Changing an antibody against ribosome-binding factor A

Ribosome-binding factor A is a bacterial protein that helps the small ribosomal subunit mature. The site bound here spans helices, strands and nearby loops, mixing acidic side chains with hydrophobic patches.

Target sequence: MRSKRLERVSDVMIAEISRILLRKVKDPRVRYVTVTDVEISKDLKSATVFFSVFDDKLDKEDVLSGLNHAAGFIHKELFHALDIRTIPSLSFKIDPSIEYGAHIQKLLNTIQEGKKEDEKGEP

Starting antibody Fv: VH: QVQLVQSGAEVKKPGSSVKVSCKASGGIFAVFIISWVRQAPGQGLEWMGGIIPIQGIANYAQKFQGRVTITADESTSTAYMELSSLRSEDTAVYYCARRIRRIRQPVKDYWGRGTLVTVSS VL: DIQMTQSPSTLSASVGDRVTITCRASEGISISVAWYQQKPGKAPKLLIYKDSILQSGVPSRFSGSRSGTEFTLTISSLQPDDFATYYCQQENYFSWTFGGGTKVEIK

The predicted pose of the binder on its target:
């Protein structure tokens, strides 16, 4: 059961991690990731970032490797974006409750084209 | 407490456009999908499209592709649905809805009260 | 778009009856189905999600099941409050499709 304070921090983390992944991370393995939840430990030292992948053809283990490779960068960017003293360490896990269908390929094409136009930032 | 507050009823002429708003309060706006569903008098529910606000990209039902535009404004926590080239058969109640899923928690399902759009000469 | 074909469109029943409503998906979907109840002039109310999970506050006389692409809502003993229209919905995270609805009326 999640406290109201932890839920508020989780909500902010979902939004900021999503922005970082969309706008600042260039690793192609994480291009189509949707952050669906963040679950923070009671001691505030760790957070599990749950995600889903838009494209059912992507190897989910490759996506997870890309997220883990980007974890240090994401953590650093959260430090700049959030007004809290310490940022929980991040681990990533595929969201088992989110279903993924073939029509999502249309969304992937649109996002990919938009991301190409916004590729001025560097991870 | 989460609420979805929709703009008021509208009367429109054929060939015009309508833009319905849905302001979300309570809870986070940016990361959970907002869907638009309409219901003509005496008819069933019809999903039109939805958007995850932070992504800025909407997914549309095939029937409405080309006539509907769904957008979201994070600064005002408001989603919009614009339907163009209105016909009399577009007379309906238009709902916004939001389903919030959290790991190891029950689903939370929120609906606006609906916006009646009447298309007549 | 996935189509959801719901049957019957109208059902006449008495209090105490066992009521069964069926939806069939147009293709083998990897997602689950939700069930909604709607009364006149009101927004739809979620009853069941993920095929068979009851929403908080929904009476246990409601149940849901699936077999392949066929999904079923059952009301084990119809109560006066249950006369309403019911919709199935495929619940893809990014898109929805509703069945055509089943109006449950007093016999």
């Amino acid at each position: 059961m999640r406290s109201k304070r932890l839920e508020r921090v989780s909500d902010v983390m979902i939004a900021e991690i999503s922005r970082i992944l969309l706008r600042k991370v260039k690793d192609p393995r994480v291009r189509y990731v949707t952050v669906t939840d963040v679950e923070i430990s009671k001691d505030l030292k760790s957070a599990t970032v749950f995600f889903s992948v838009f494209d059912d053809k992507l190897d989910k283990e490759d996506v997870l490797s890309g997220l883990n490779h980007a974890a240090g960068f994401i953590h650093k960017e959260l430090f700049h974006a959030l007004d809290i003293r310490t940022i929980p360490s991040l681990s990533f896990k595929i969201d088992p409750s989110i279903e993924y269908g073939a029509h999502i390929q249309k969304l992937l094409n649109t996002i990919q084209e938009g991301k190409k136009e916004d590729e001025k930032g560097e991870p | 407490q989460v609420q979805l507050v929709q703009s008021g009823a509208e009367v429109k002429k054929p060939g015009s456009s309508v833009k319905v708003s849905c302001k979300a309060s309570g809870g986070i706006f940016a990361v959970f999908i907002i869907s638009w569903v309409r219901q003509a008098p005496g008819q069933g529910l019809e999903w039109m499209g939805g958007i995850i606000p932070i992504q800025g990209i909407a997914n549309y039902a095939q029937k409405f592709q080309g006539r509907v535009t769904i957008t979201a404004d994070e600064s005002t926590s408001t989603a919009y649905m614009e339907l163009s080239s209105l016909r009399s058969e577009d007379t309906a109640v238009y709902y916004c809805a939001r389903r919030i899923r959290r790991i190891r928690q029950p689903v939370k399902d929120y609906w606006g009260r609906g916006t009646l759009v009447t298309v007549s000469s | 778009d996935i189509q959801m074909t719901q049957s019957p469109s109208t059902l006449s029943a008495s209090v105490g009856d066992r009521v069964t409503i069926t939806c069939r998906a147009s293709e083998g979907i990897s997602i689950s189905v939700a069930w909604y109840q709607q009364k006149p002039g009101k927004a739809p109310k979620l009853l069941i999600y993920k095929d068979s999970i009851l929403q908080s506050g929904v009476p246990s006389r409601f149940s849901g099941s699936r077999s392949g692409t066929e999904f079923t809502l059952t009301i084990s003993s119809l109560q006066p409050d249950d006369f309403a229209t019911y919709y199935c919905q495929q619940e893809n995270y990014f898109s929805w499709t509703f069945g055509g609805g089943t109006k449950v009326e007093i016999k």

Numbering runs sequentially along each chain. Residues labelled heavy or light belong to the antibody, and all others to the target. Every structure and binding effect described here comes from a prediction model, with no laboratory test behind it.

At the start, heavy Ile28, Val31 and Ile54 lie along the helix running through Asp11 and Arg19. CDR-H3 offers basic side chains to Glu7, Asp11, Asp37 and Glu39, while CDR-L3 meets Phe54 and Ile98. This design is the first running best.

The heavy I103L + light S30D mutant is predicted to be a weaker binder than the start. Heavy Leu103, in CDR-H3, keeps isoleucine's backbone hydrogen bond to Asp37 and its packing on Asp37 and Phe50. Light residue 30, in CDR-L1, only grazes the target before and after. Elsewhere, heavy Gln55 leaves Phe54 and light Tyr93 leaves Ile98, which may outweigh a new salt bridge from heavy Glu74 to Arg23.

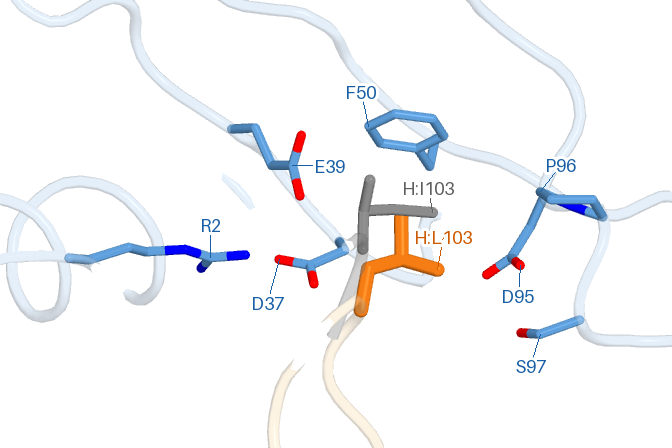
Heavy I103L near Asp37 and Phe50, with the old side chain gray, the new one orange and target residues blue. Here and below, any dashes link polar atoms that lie close in one sampled model; the description keeps to bonds found in a majority of the models.

Swapping in heavy I57L + A58T gives a stronger predicted binder, which becomes the running best. In CDR-H2, heavy residue 57 gives up packing on Ile111 and only brushes Thr34 and Phe54, while heavy residue 58 loses its faint touch on Leu107. The pose shifts: heavy Gln55 packs on Thr34 instead of Phe54, and heavy Arg102 trades its Asp37 salt bridge for packing on Arg2 and Glu7. The benefit probably comes from this reseating, though neither change can be credited alone.

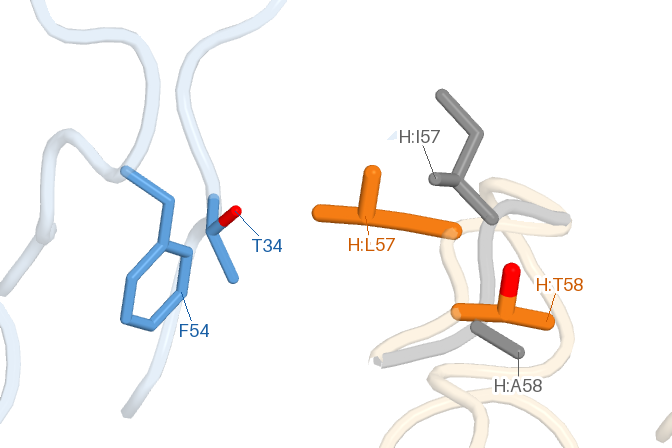
Heavy I57L + A58T near Thr34 and Phe54, with the old binder laid onto the new pose.

With heavy V31I + I54P applied, modelled binding is reduced. Heavy residue 31, in CDR-H1, keeps Ile14 but exchanges Ala15 for Asp11 as the pose moves. In CDR-H2, heavy Ile54 covers Ala15, Ser18 and Arg19, whereas proline reaches only Ser18. Its short, rigid ring may fit this helix face poorly.

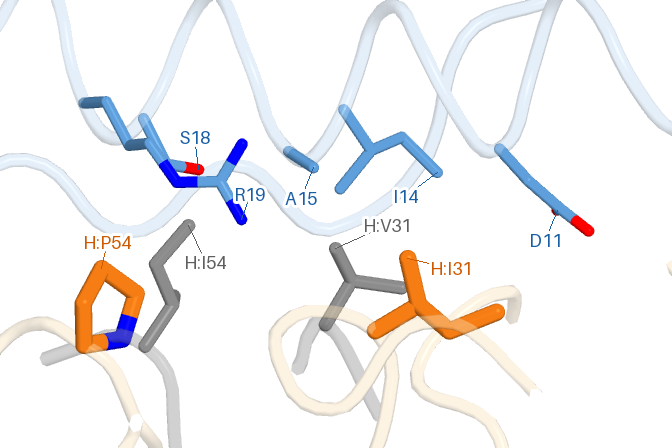
Heavy V31I + I54P beside Asp11, Ile14, Ala15, Ser18 and Arg19.

What heavy V31I + Q105R produces is essentially unaltered predicted binding. Heavy Ile31 adds Asp11 to valine's contacts with Ile14 and Ala15. In CDR-H3, heavy Gln105 packs on Arg2 and hydrogen-bonds to its backbone; arginine abandons both for a salt bridge to Glu7. A gain and a loss may be cancelling, and the running best stays.

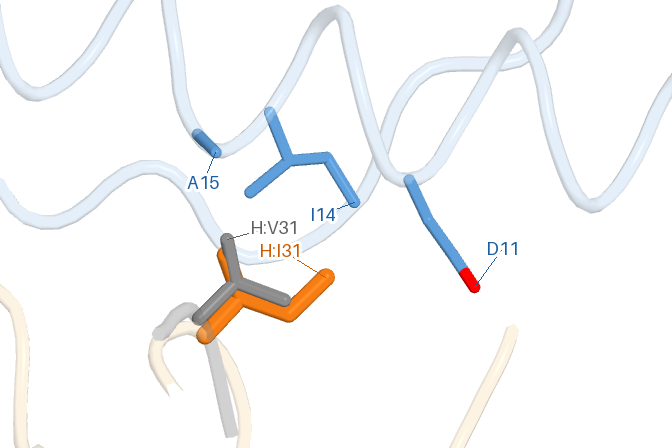
Heavy V31I beside Asp11, Ile14 and Ala15.

Next is heavy R104N + light F94L, and predicted affinity is maintained. The short, neutral asparagine in CDR-H3 gives up the salt bridge to Glu39, while light Leu94 in CDR-L3 packs on Phe54 as phenylalanine does. That contact apparently needs no aromatic ring. Neither change is kept.

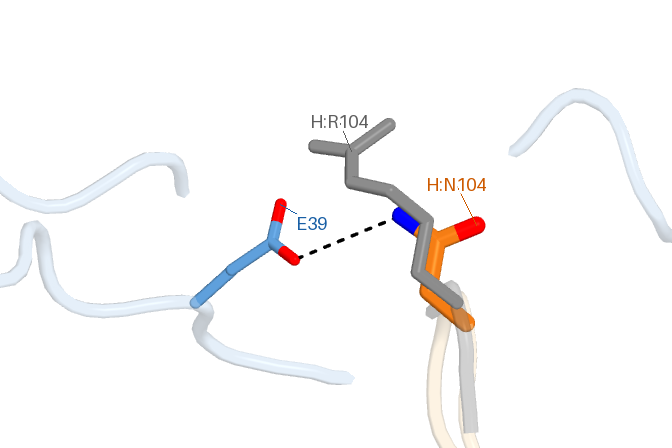
Heavy R104N beside Glu39.

The computed outcome of light E27Q is no appreciable change in binding. This CDR-L1 position has no lasting target contact, whether charged or neutral. Heavy Ile103 and Pro106 lose contacts with Arg2 and Met1 at no evident cost, and the running best stands.

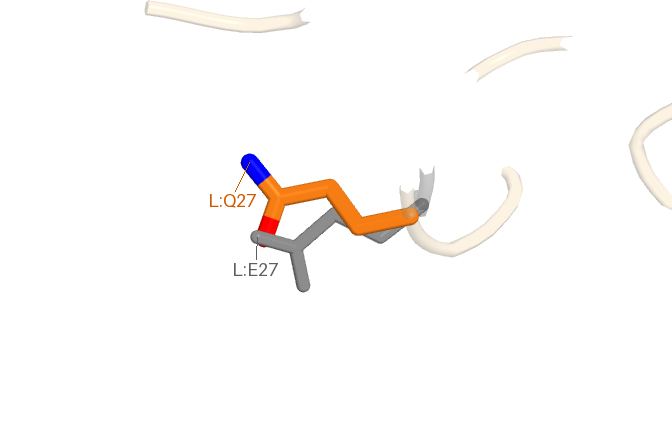
Light E27Q, with the old binder laid onto the new pose and no target residue close enough to draw.

The heavy Q55L + Q105R mutant is expected to bind more weakly than the running best. Heavy Gln55 hydrogen-bonds to Thr34 and the Val33 backbone; leucine's side chain cannot, and packs on Leu22 and Phe54 in a shifted pose. Heavy Arg105 again bridges to Glu7, but sits near the like charge of Arg2. Either change could contribute, and new hydrophobic contacts with Leu107 and Ile111 evidently do not compensate.

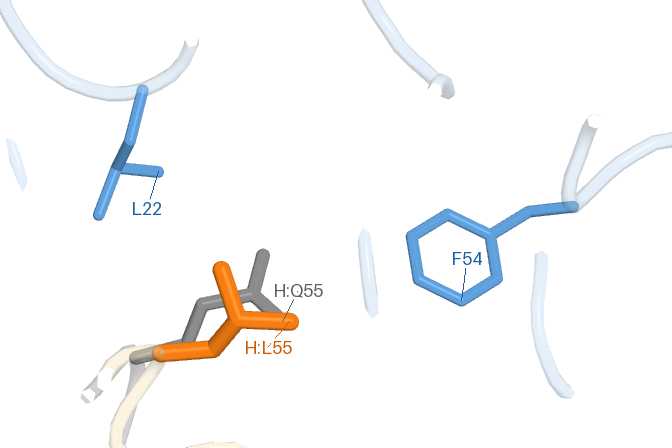
Heavy Q55L near Leu22 and Phe54, with the old binder laid onto the new pose.

Swapping in heavy R104N alone leaves an equally good predicted binder, and the change is not kept. The pose moves and the Glu39 salt bridge disappears. Exposed ion pairs often contribute little because water solvates the separated charges well, which may apply here.

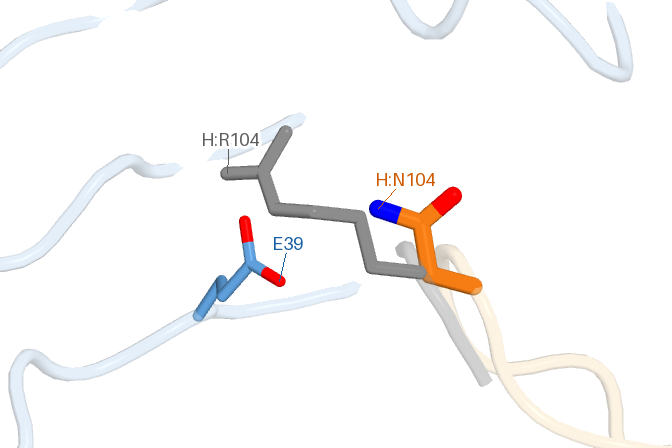
Heavy R104N next to Glu39.

With light Y93R applied, predicted binding is reduced. The CDR-L3 tyrosine packs on Thr36, Phe54 and Ile98, but arginine retains only Ile98, and the pose shifts. A broad ring probably covers this largely nonpolar patch better than a flexible, charged chain.

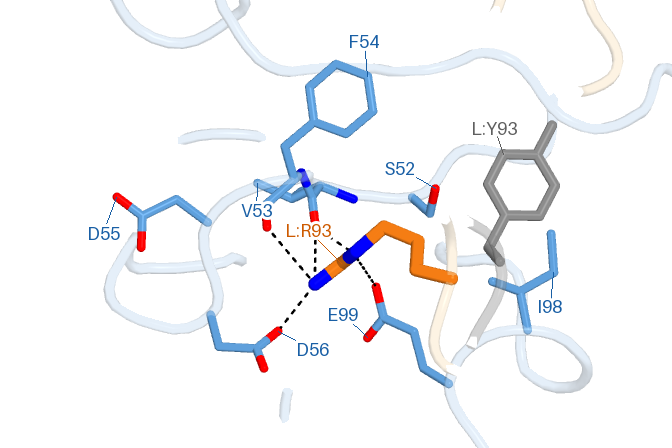
Light Y93R near Phe54 and Ile98, with the old binder laid onto the new pose.

What heavy V31I produces on its own is tighter predicted binding, and it joins the running best. The extra carbon reaches Asp11 while Ile14 and Ala15 stay covered, plausibly improving the fit to the helix, although heavy Lys108 loses its salt bridge to Glu7. This result suggests that heavy I54P and Q105R each masked the benefit in the earlier pairs.

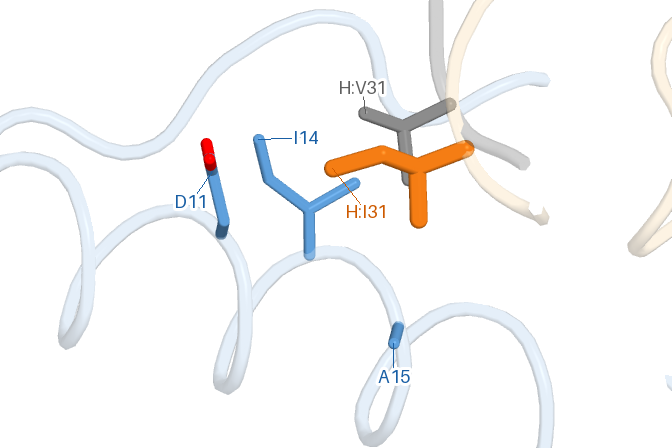
Heavy V31I against Asp11, Ile14 and Ala15.

Next is heavy R101W, and computed affinity is maintained. Arginine at this CDR-H3 position just brushes Thr36, and tryptophan brushes Thr36 and Ile98. The large ring finds no snug packing, which may be why it adds nothing, and it is not kept.

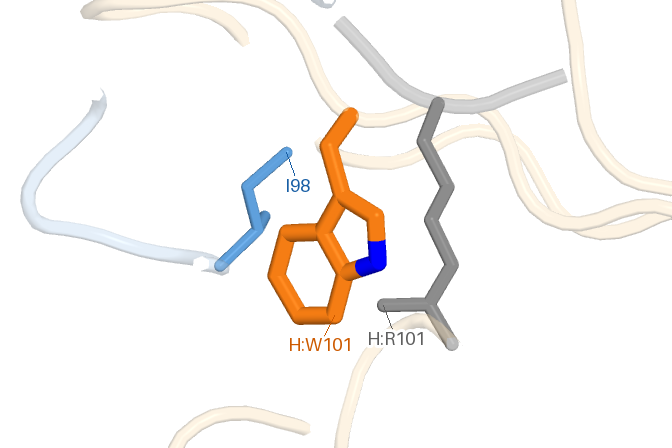
Heavy R101W near Ile98.

The predicted outcome of heavy I54G is a large loss of binding. Glycine removes the packing on Ala15, Ser18 and Arg19, leaving a faint touch on Leu22. The pose shifts, and heavy Gln55 loses its hydrogen bond to Val33. Together with the proline mutant, this suggests that a substantial hydrophobic side chain here anchors CDR-H2.

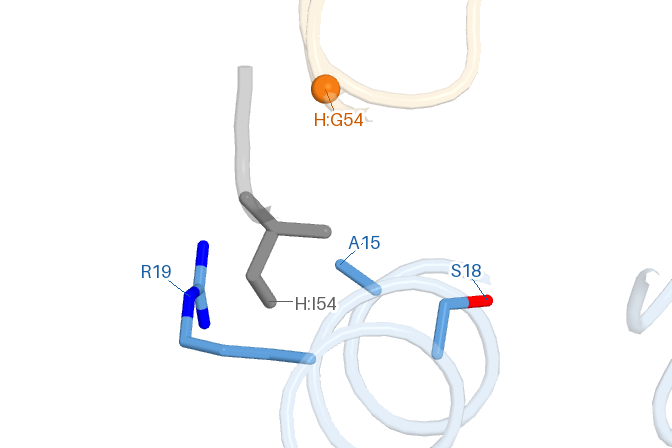
Heavy I54G beside Ala15, Ser18 and Arg19.

The heavy R104N + light S95L mutant is modelled as neither stronger nor weaker than the running best. The Glu39 salt bridge again proves dispensable, and light residue 95, in CDR-L3, makes no stable contact as serine or leucine. Both changes are set aside.

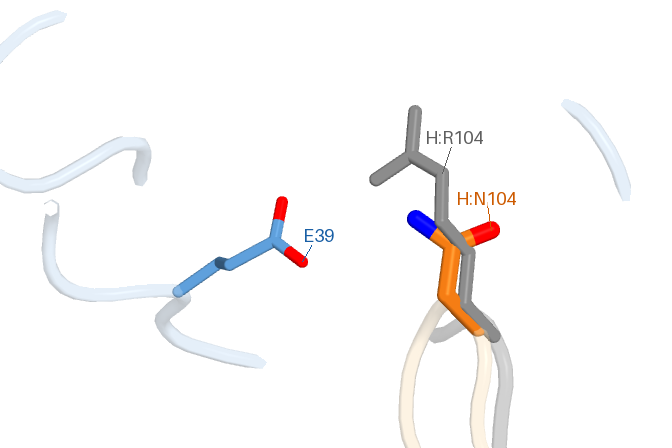
Heavy R104N near Glu39.

Swapping in heavy R104N alone, now alongside heavy Ile31, leaves predicted binding about equal. Asparagine hardly reaches Glu39, and light Tyr93 slips off Thr36 without apparent penalty. The running best keeps its arginine.

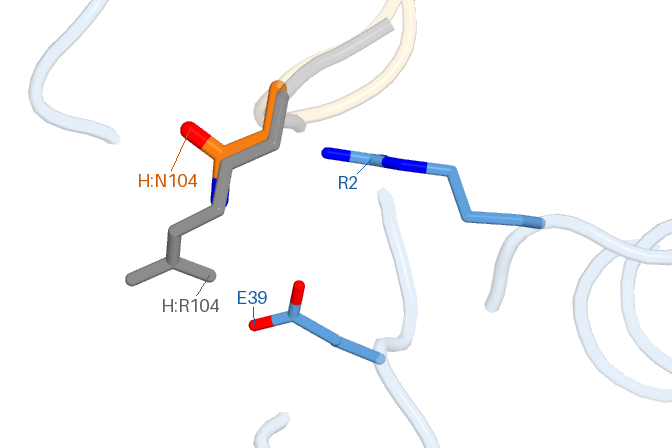
Heavy R104N, with Arg2 and Glu39 drawn.

With light S32N + S95L applied, binding is expected to be reduced. Neither position holds a steady contact before or after, so direct contacts do not explain the loss. The pose shifts, and heavy Arg102 exchanges Glu7 packing for an Asp37 salt bridge. Since light S95L was tolerated earlier, light S32N in CDR-L1 is the likelier cause.

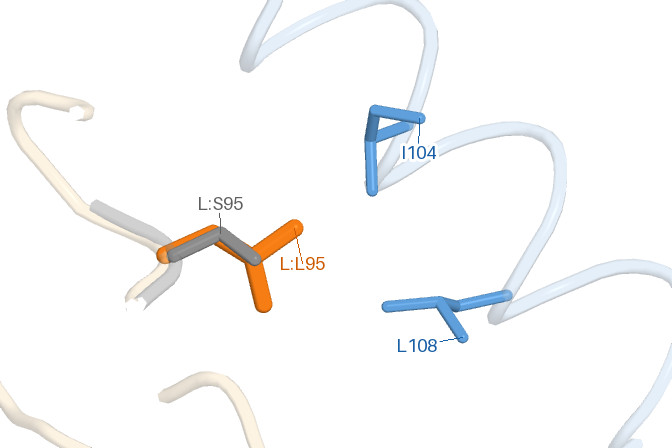
Light S95L near Ile104 and Leu108, with the old binder laid onto the new pose.

What heavy R99T + Q105R produces is weaker predicted binding. Heavy residue 99 stays clear of the target either way, though it may support CDR-H3. Heavy Arg105 leaves Arg2 to pack on Glu7 and form salt bridges with Asp11 and Asp37, while heavy Arg102 loses its packing on Arg2 and Glu7. The arginines may be competing for the same acidic patch.

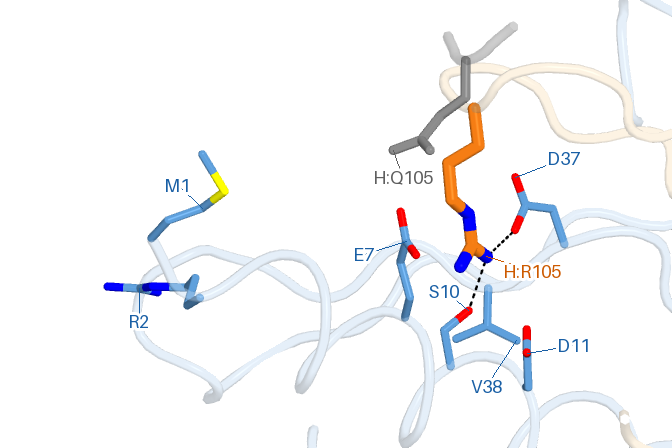
Heavy Q105R among Arg2, Glu7, Asp11 and Asp37.

Next is heavy K108H, and predicted affinity is worsened. The CDR-H3 lysine only grazes Glu7, and histidine has no steady contact. Heavy Arg102 again moves from Glu7 toward Asp37. Losing a positive charge near the acidic patch, or disturbing the loop, could account for the result.

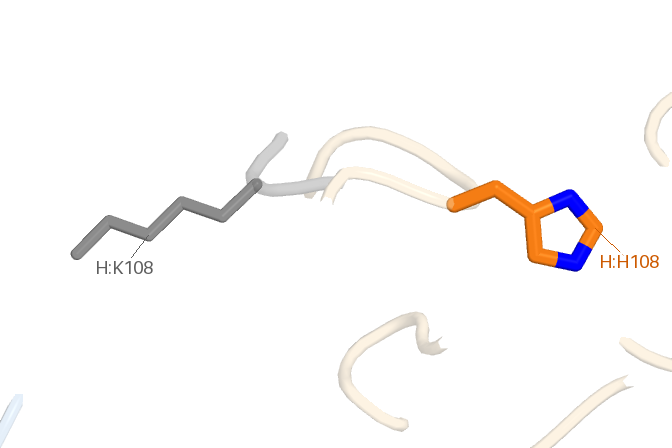
Heavy K108H, with the old binder laid onto the new pose and no target residue close enough to draw.

The overall best carries heavy V31I + I57L + A58T. It is predicted to bind far better than the start, with a confidently modelled interface.

Final sequence: VH: QVQLVQSGAEVKKPGSSVKVSCKASGGIFAIFIISWVRQAPGQGLEWMGGIIPIQGLTNYAQKFQGRVTITADESTSTAYMELSSLRSEDTAVYYCARRIRRIRQPVKDYWGRGTLVTVSS VL: DIQMTQSPSTLSASVGDRVTITCRASEGISISVAWYQQKPGKAPKLLIYKDSILQSGVPSRFSGSRSGTEFTLTISSLQPDDFATYYCQQENYFSWTFGGGTKVEIK

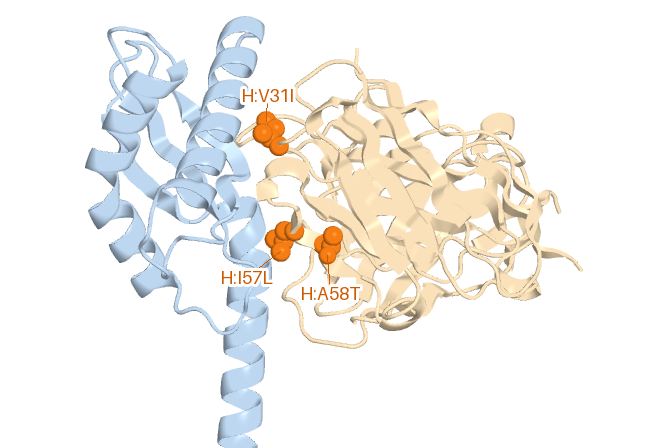
The final complex, with the target pale blue, the binder pale orange and side chains that differ from the start as orange spheres.

The predictions favor close hydrophobic packing along the target's Asp11 to Arg19 helix, with isoleucine at heavy 31 and especially heavy 54. They also favor a hydrogen-bonding glutamine at heavy 55 for Val33 and Thr34, tyrosine at light 93 for Phe54 and Ile98, and the heavy Leu57 and Thr58 pair. In CDR-H3, the preferred arrangement has heavy Ile103 on Asp37 and Phe50, heavy Arg102 against Glu7 and Asp11, and neutral heavy Gln105 beside Arg2, with heavy Lys108 retained.

The predictions disfavor glycine or proline at heavy 54 and arginine at light 93 or heavy 105. Heavy 101 and 104 and light 27, 94 and 95 tolerate the replacements tried. On this target, extra salt bridges are an unreliable guide, and the models favor preserving the packing and the pose.